# Shaping a minibinder for ribosomal protein bL21

The surface this binder covers is mostly beta strand, with greasy side chains set among charged and polar ones. It belongs to bL21, a protein of the bacterial large ribosomal subunit.

Target sequence: MYAIVDVGGKQYKVEEEQIIYVEKVKSVEAGDEITLDKVLFLKTDENSKVGTPYVDGAKVVAEVVEHGKDRKVQIVKFEGRKNYRRKKGHRQPYTALKVKEIQG

Starting binder, 90 residues: GDDEEEPEFLQQREINLEILEDLSEIADAILEKVGSGDLSKKKKKKYIQAFSTLFLRATRNVSLDESTKELIKKLRRQLQELESAVDADD

The two are predicted to dock like this:
Amino acid sequence: MYAIVDVGGKQYKVEEEQIIYVEKVKSVEAGDEITLDKVLFLKTDENSKVGTPYVDGAKVVAEVVEHGKDRKVQIVKFEGRKNYRRKKGHRQPYTALKVKEIQG
Amino acid sequence: GDDEEEPEFLQQREINLEILEDLSEIADAILEKVGSGDLSKKKKKKYIQAFSTLFLRATRNVSLDESTKELIKKLRRQLQELESAVDADD
């Protein structure tokens, strides 16, 4: 059982008990529980549900593990031109989420 | 500085590959829904849009070894199949 969720405009594959690293989620602290309700796709043992754009009634319950900035980021080339060469040594703020339950 | 990066997490490349691997099943789920005959053409197109969005986002940043290239080819064919199924709806 897994889901694909949209968090901050990016997509993530999530499974229960997995830790994922997303762009920093404001207004939450380590230990808080949050709900990710932008589920793009849900695979259960019995069937698959496709969102248009989101799967109705599906949500992912996660616990905030930590916030941080010191995760190394991979250098990635994009075909876009804007601001591509202006930043150096960027440390991306992130929130680590532990997936507690996938409901749907 | 000459070391410019987009803000992207180290795991994103691996996530994109995993999503590509799952998209074949997602395409099958969509084809089943489209084939059921209960959906308007507009709603069928929304399912195709959903697949296309997942596919395009996953291909932005992924390693292009031979197995991944074959997977992308397969998924592109599945997208064409979905589009054809909607266009053939009379």

The binder's first helix lies across target Y2, I4, Y12 and F41, while its second meets target Q11, L40, V50 and T52. Each trial changes the parent, meaning the best design so far. All structures and binding outcomes here are computer predictions, not measurements.

## Trial 1: D to Y at position 3

Q: True or false: this change weakens predicted binding.

A: False; it barely shifts. The pose moves, but neither side chain in the binder's opening loop holds a steady target contact. The parent stays.

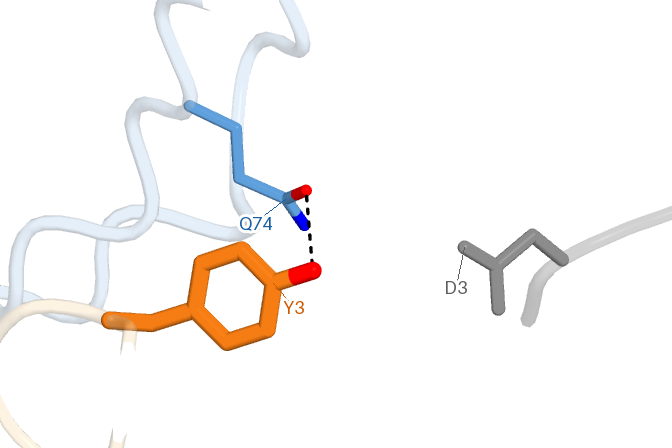
D to Y at position 3 near target Q74, with the old side chain gray, the new one orange and target residues blue. Dashes in these pictures mark polar contacts in a single prediction; the text follows the consensus of the predictions, so the two can differ.

## Trial 2: P to N at position 7, R to Y at position 13

Q: What happens to predicted binding in this variant?

A: It falls sharply, and no reliable pose emerges. Neither binder P7, in the opening loop, nor R13, in the first helix, steadily touches the target in the parent, so contacts don't explain the loss. Both changes are dropped.

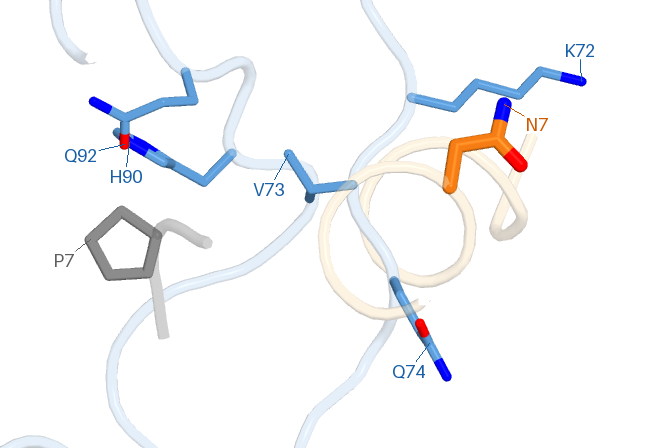
P to N at position 7, overlaid on the parent's pose near target K72, V73 and Q74.

## Trial 3: G to D at position 1, N to S at position 61

Q: Would this pair be expected to raise or lower binding relative to the parent?

A: Neither, most likely. The pose shifts and binder D1 forms a salt bridge with target K88, while loop position 61 still has no steady contact. A charge pair at a chain end may be too mobile to matter. The parent stays.

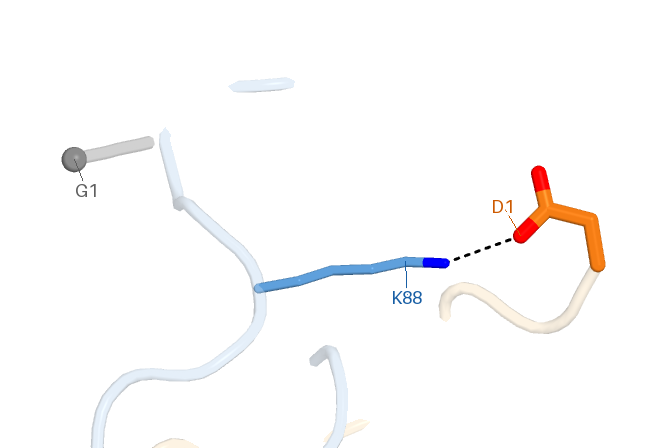
G to D at position 1 beside target K88.

## Trial 4: A to V at position 29

Q: Is this change a predicted upgrade?

A: Yes, an upgrade. Binder A29, in the first helix, only grazes target S48 and V50, whereas valine rests against S48. Its extra methyl groups plausibly fill a gap. The pose also adjusts, bringing binder E6 against target R71. This becomes the parent.

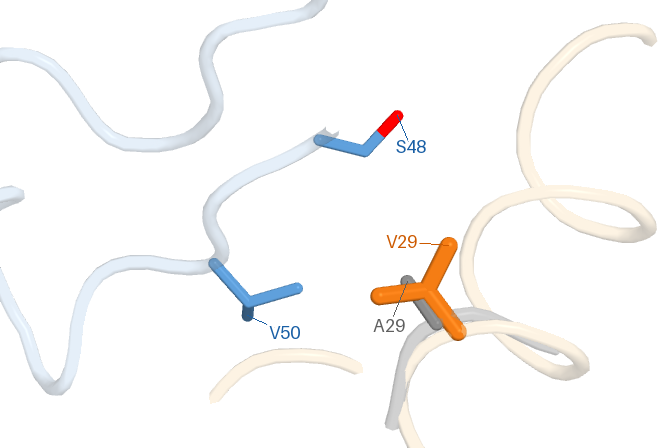
A to V at position 29 beside target S48 and V50.

## Trial 5: I to F at position 26, R to E at position 57

Q: True or false: this pair weakens predicted binding.

A: True, and severely, leaving no dependable pose. In the parent, binder I26 sits against target F41, and binder R57 pairs with target D6 and touches Q11. A ring may crowd the first site, and glutamate may repel D6, but the two effects can't be separated. Neither change is kept.

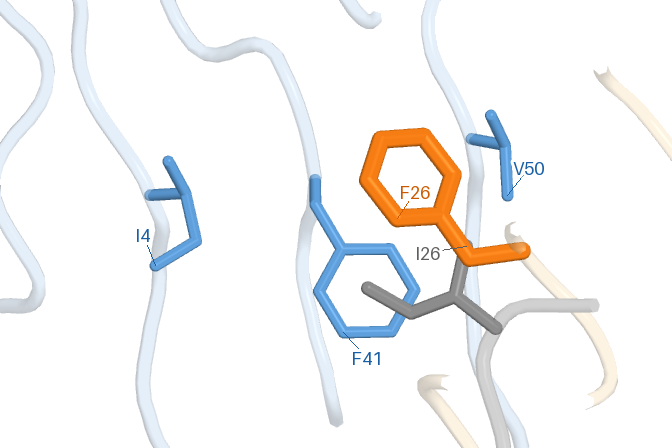
I to F at position 26 near target I4, F41 and V50.

## Trial 6: K to H at position 46, Y to I at position 47

Q: What happens to predicted binding with these changes?

A: It drops steeply, with no trustworthy pose. In the parent's second helix, K46 leans on target T52 and Y47 covers V50 and T52. The shorter replacements may fail to span this patch, though either could be responsible. The parent stays.

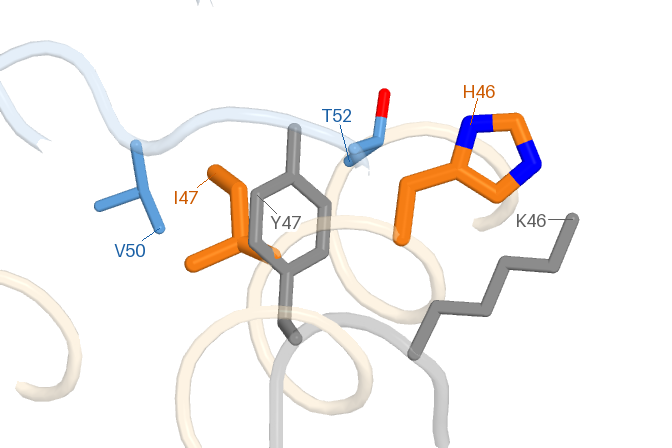
K to H at position 46 and Y to I at position 47 near target V50 and T52.

## Trial 7: I to T at position 15, R to A at position 57

Q: Should we expect this pair to raise or lower binding?

A: Lower it, most likely. Binder T15 keeps isoleucine's contact with target Y12 and adds K13, but offers less greasy surface. Binder A57 loses the salt bridge to target D6 and barely reaches Q11. The pose shifts, and binder L54 loses its backbone hydrogen bond to target Q11. The pair is discarded.

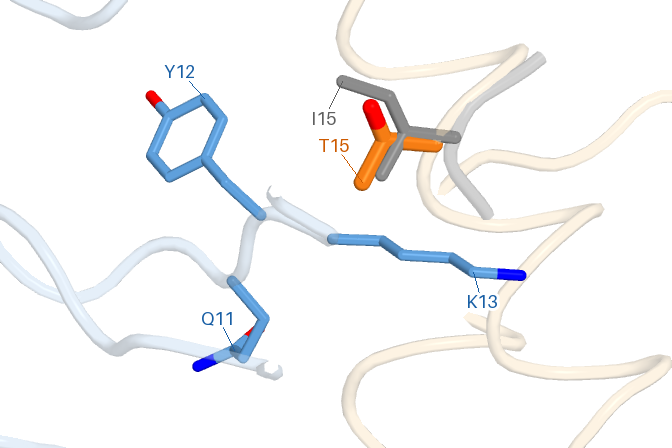
I to T at position 15 beside target Q11, Y12 and K13.

## Trial 8: E to V at position 5

Q: Is this an upgrade in the prediction?

A: No, more of a sidegrade. Binder E5, in the opening loop, only brushes target R71, and valine finds no steady partner, so little is lost or gained. The parent stays.

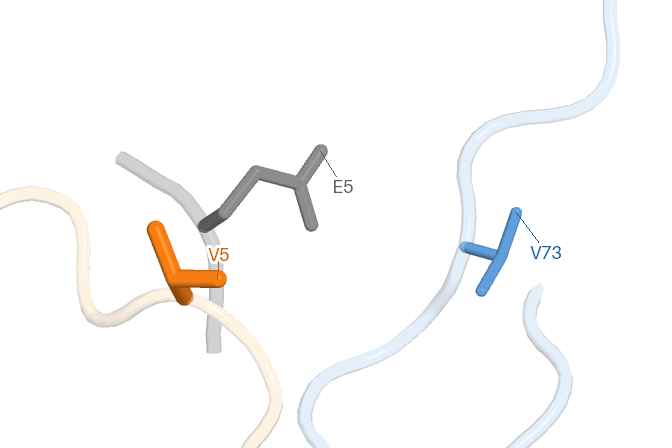
E to V at position 5 near target V73.

## Trial 9: F to K at position 9, A to L at position 58

Q: True or false: these changes make a weaker predicted binder.

A: True. Binder K9 gives up phenylalanine's faint contacts with target R71 and Q92, while binder L58 presses on target Q11, which alanine only skims. The pose shifts and gains some packing, but hydrogen bonds from binder K43 to target T52 and binder L54 to target Q11 disappear. Those losses may outweigh the gains, and the pair is dropped.

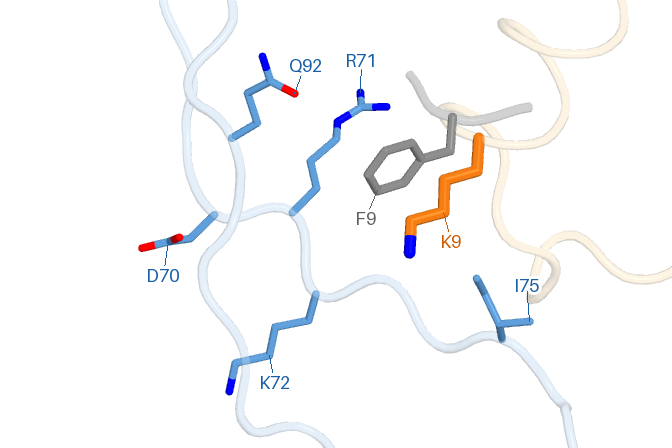
F to K at position 9 near target D70, R71 and Q92.

## Trial 10: F to Y at position 9, E to I at position 18

Q: What happens to predicted binding here?

A: It goes down. Both first-helix positions go from glancing contacts to firmer ones, binder Y9 with target D70 and binder I18 with target K13. Yet the shifted pose separates binder E6 from target R71 and breaks binder K43's hydrogen bond to target T52, perhaps a poor trade. The parent stays.

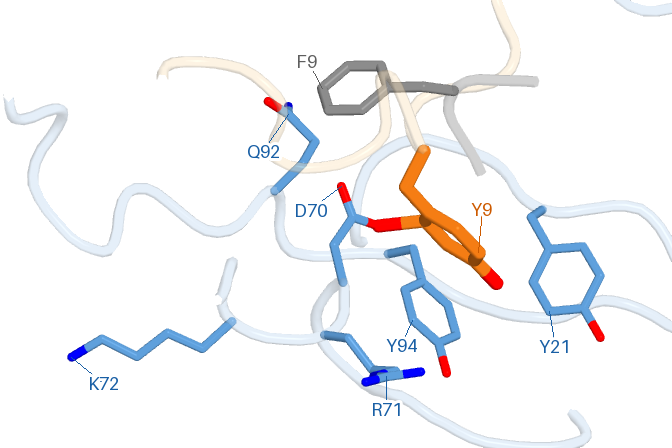
F to Y at position 9 near target Y21, D70 and Y94.

## Trial 11: D to Y at position 3, L to M at position 54

Q: Would these changes be expected to raise or lower binding?

A: Raise it, most likely. Binder M54, in the second helix, keeps leucine's backbone hydrogen bond to target Q11 and its contact with L40, and now nestles against Q11 too. Binder I26 also reaches target V50. Binder Y3 has no steady contact and was neutral alone, so flexible methionine is the likelier cause. Both changes enter the parent.

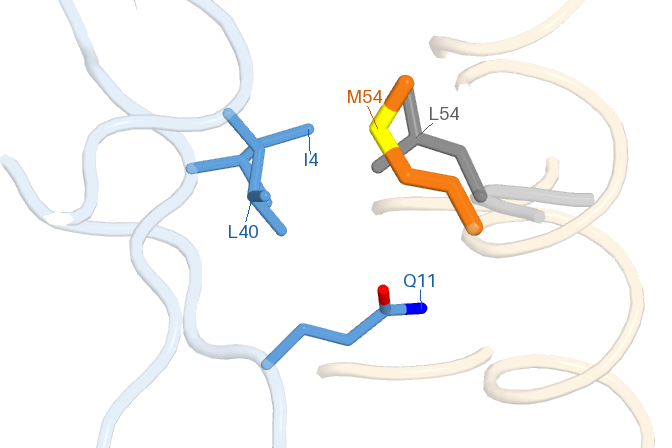
L to M at position 54 beside target I4, Q11 and L40.

## Trial 12: E to V at position 5, L to Y at position 56

Q: Is this pair a predicted upgrade?

A: No, a sidegrade. Neither binder position holds the target before or after. Elsewhere, binder E6 and M54 pick up target D70 and I4 respectively, while binder I26 loses target V50. The parent stays.

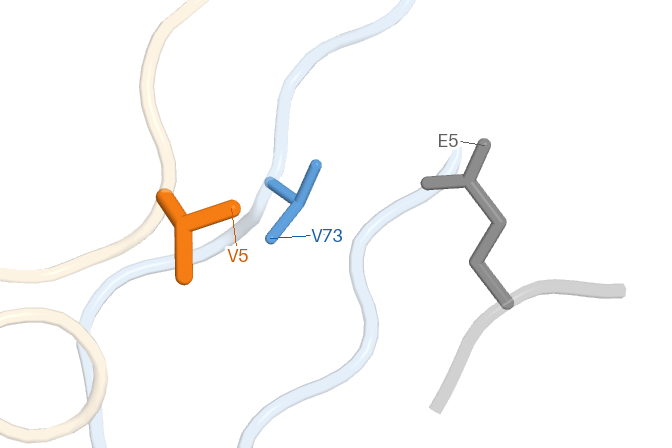
E to V at position 5 near target V73, with the old binder overlaid on the new pose.

## Trial 13: E to V at position 5, S to A at position 52

Q: True or false: this pair weakens predicted binding.

A: False; it hardly moves. Both binder positions remain without steady contacts. Binder P7 and E8 newly engage target D70, with no apparent benefit. Neither change is kept.

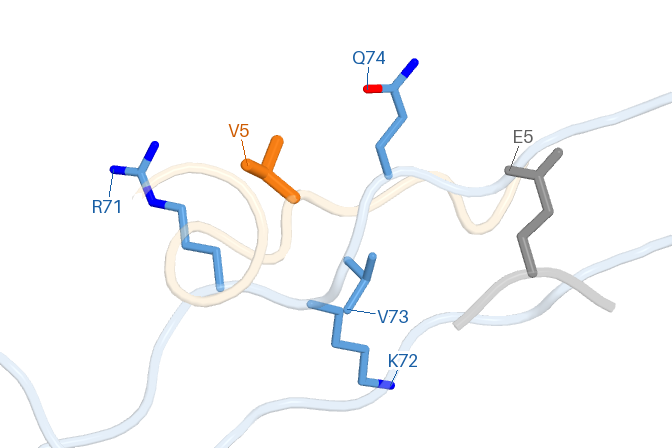
E to V at position 5 near target R71, K72 and V73.

## Trial 14: E to V at position 5, E to L at position 8

Q: What happens to predicted binding in this variant?

A: It rises greatly. Neither glutamate has a steady partner in the parent. Now binder L8, at the start of the first helix, settles among target Y21, V22, E23, D70, Q92 and Y94, with a backbone hydrogen bond to D70. Binder V5 meets target Y21, D70 and Y94 and hydrogen bonds to R71, backbone to backbone. Binder E6 adds a salt bridge with target R71.

Greasy side chains probably suit this tyrosine-lined patch better than acids do. Valine did little in earlier trials, so leucine may be what anchors the loop, although it is not tested alone. This becomes the parent.

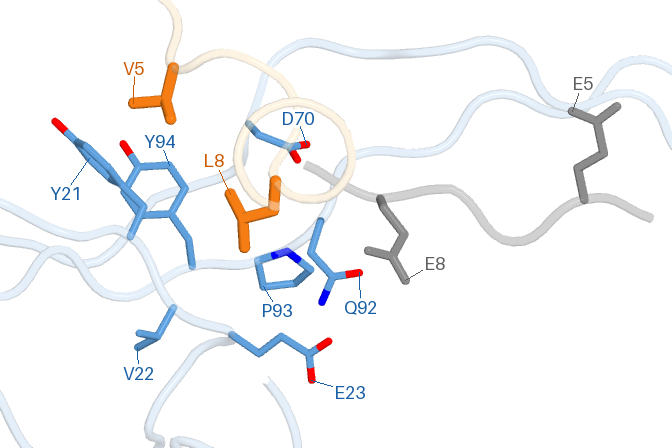
E to V at position 5 and E to L at position 8 among target Y21, D70, Q92 and Y94.

## Trial 15: E to Y at position 4, R to Y at position 57

Q: Relative to the parent, should this pair raise or lower predicted binding?

A: Lower it. Binder Y4 trades glutamate's contact with target R71 for K72, V73 and Q74, and binder V5 and E6 lose their bonds to R71. The ring may be pulling the loop out of place. Binder Y57 still touches target Q11 but cannot form arginine's salt bridge with D6. The parent stays.

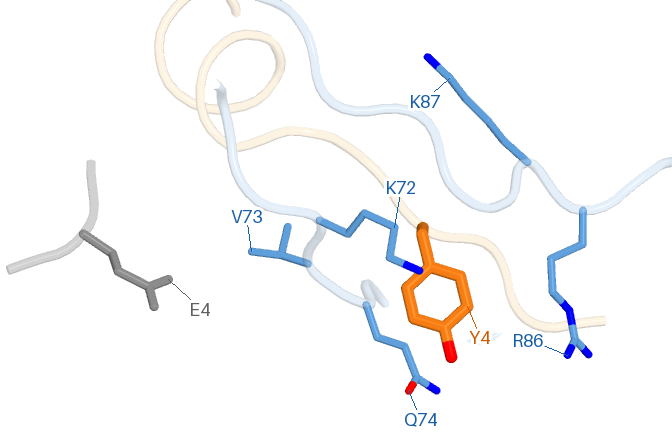
E to Y at position 4 beside target K72, V73 and Q74.

## Trial 16: K to R at position 46, M to Y at position 54

Q: Is this variant a predicted upgrade?

A: No, a downgrade. Binder R46 touches target T52 as lysine does. Binder Y54 adds hydrogen bonds to the backbone of target L40 and G51, but loses methionine's packing against Q11. Binder V29 also slips off target S48, hinting that the ring's bulk disturbs the fit. Both changes are dropped.

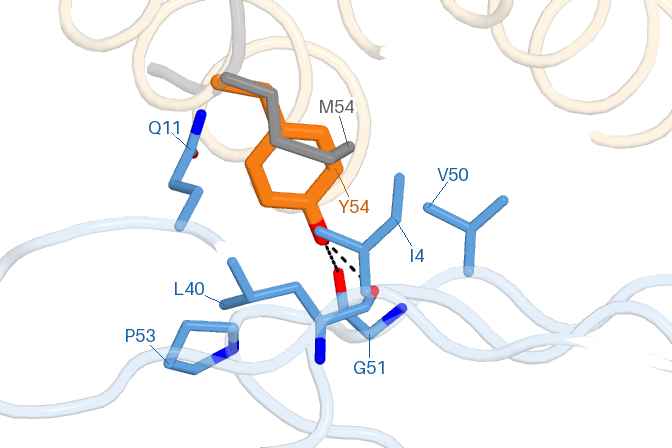
M to Y at position 54 near target Q11, L40 and G51.

## Trial 17: E to G at position 25, Y to F at position 47

Q: True or false: these changes weaken predicted binding.

A: False; it stays about level. Binder G25 gives up the salt bridge to target K43, while binder F47 covers target V50 and T52 just as tyrosine does. Both the bridge and the hydroxyl seem dispensable. The parent stays.

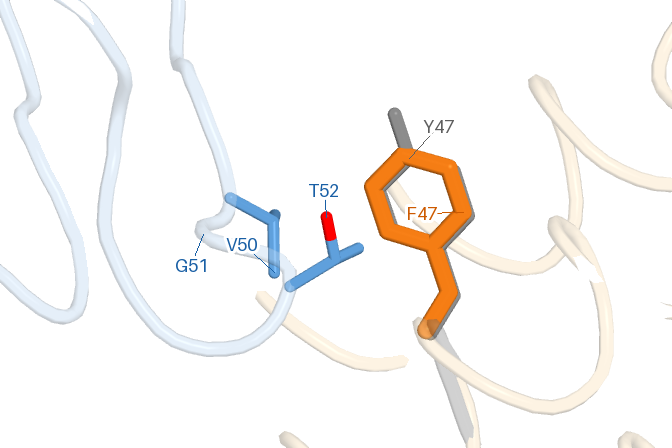
Y to F at position 47 beside target V50 and T52.

## Trial 18: D to A at position 22, R to Q at position 57

Q: What happens to predicted binding with this pair?

A: It stays put. Binder A22 loses aspartate's salt bridge to target K13 and only grazes Y2 and I4. Binder Q57 loses the bridge to target D6 but still lies against Q11. These charge pairs may add little, perhaps because water competes for them. The parent stays.

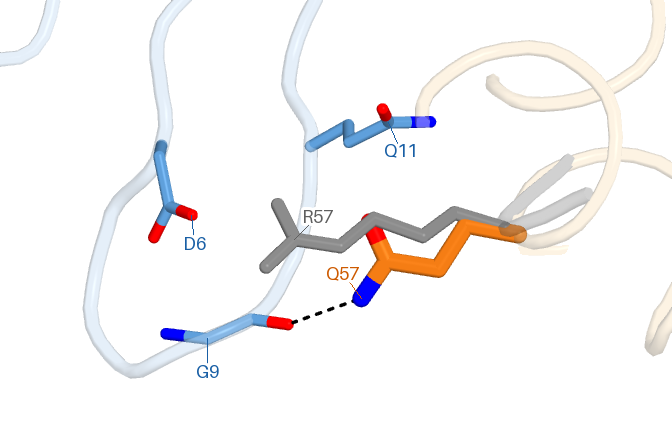
R to Q at position 57 near target D6 and Q11.

## Trial 19: E to I at position 18, M to S at position 54

Q: Would this pair be expected to raise or lower binding?

A: Lower it, and by a lot. Binder I18 firms up a faint contact with target K13. Binder S54 keeps the backbone hydrogen bond to target Q11 and adds another, but loses methionine's packing on Q11 and L40, probably leaving a gap. Binder E6 also loses its salt bridge to target R71. Since I18 appears in an earlier losing pair, serine can't take all the blame. The parent stays.

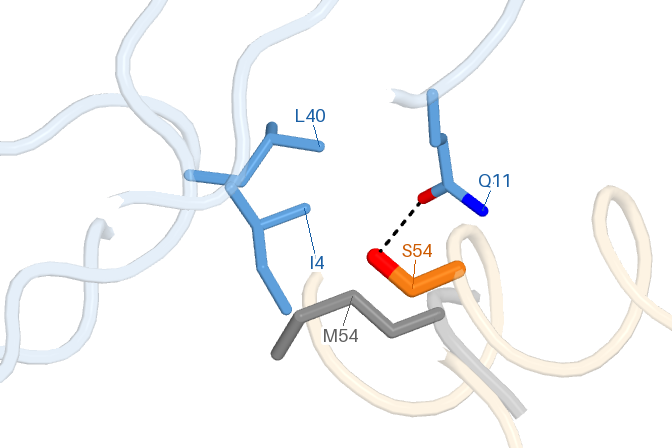
M to S at position 54 near target I4, Q11 and L40.

## What this target wants

The best design, from trial 14, is predicted to bind far better than the start. It carries D to Y at position 3, E to V at position 5, E to L at position 8, A to V at position 29 and L to M at position 54.

Final sequence: GDYEVEPLFLQQREINLEILEDLSEIADVILEKVGSGDLSKKKKKKYIQAFSTMFLRATRNVSLDESTKELIKKLRRQLQELESAVDADD

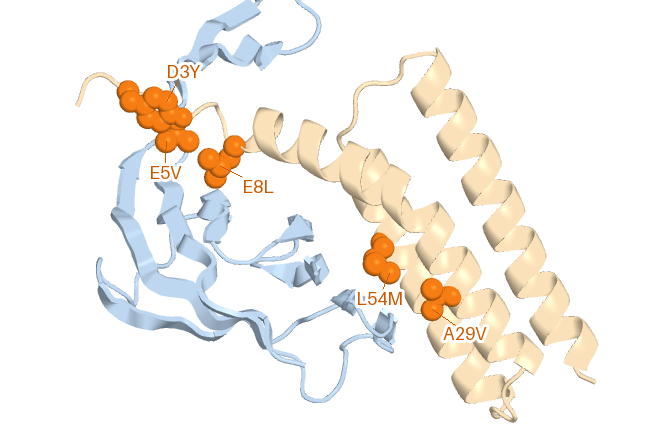
The final complex, with the target pale blue, the binder pale orange and the changed side chains as orange spheres.

The predictions favor well-fitted hydrophobic side chains. Binder V5 and L8 together cover the patch around target Y21 and Y94, with backbone hydrogen bonds to R71 and D70. Binder I15, I19, I26 and V29 line the first helix with branched, greasy groups. In the second helix, the favored choices are an aromatic ring at binder position 47, over target V50 and T52, and methionine at 54, against target Q11 and L40.

Salt bridges from binder positions 22, 25 and 57 look optional, though an acid at 57, facing target D6, looks risky. Other changes to avoid include a ring at binder position 4 or 26, threonine at 15, isoleucine at 47, and tyrosine or serine at 54, along with replacing P7, R13 or F9. Each of these warnings comes from a paired change, so the individual culprits remain uncertain.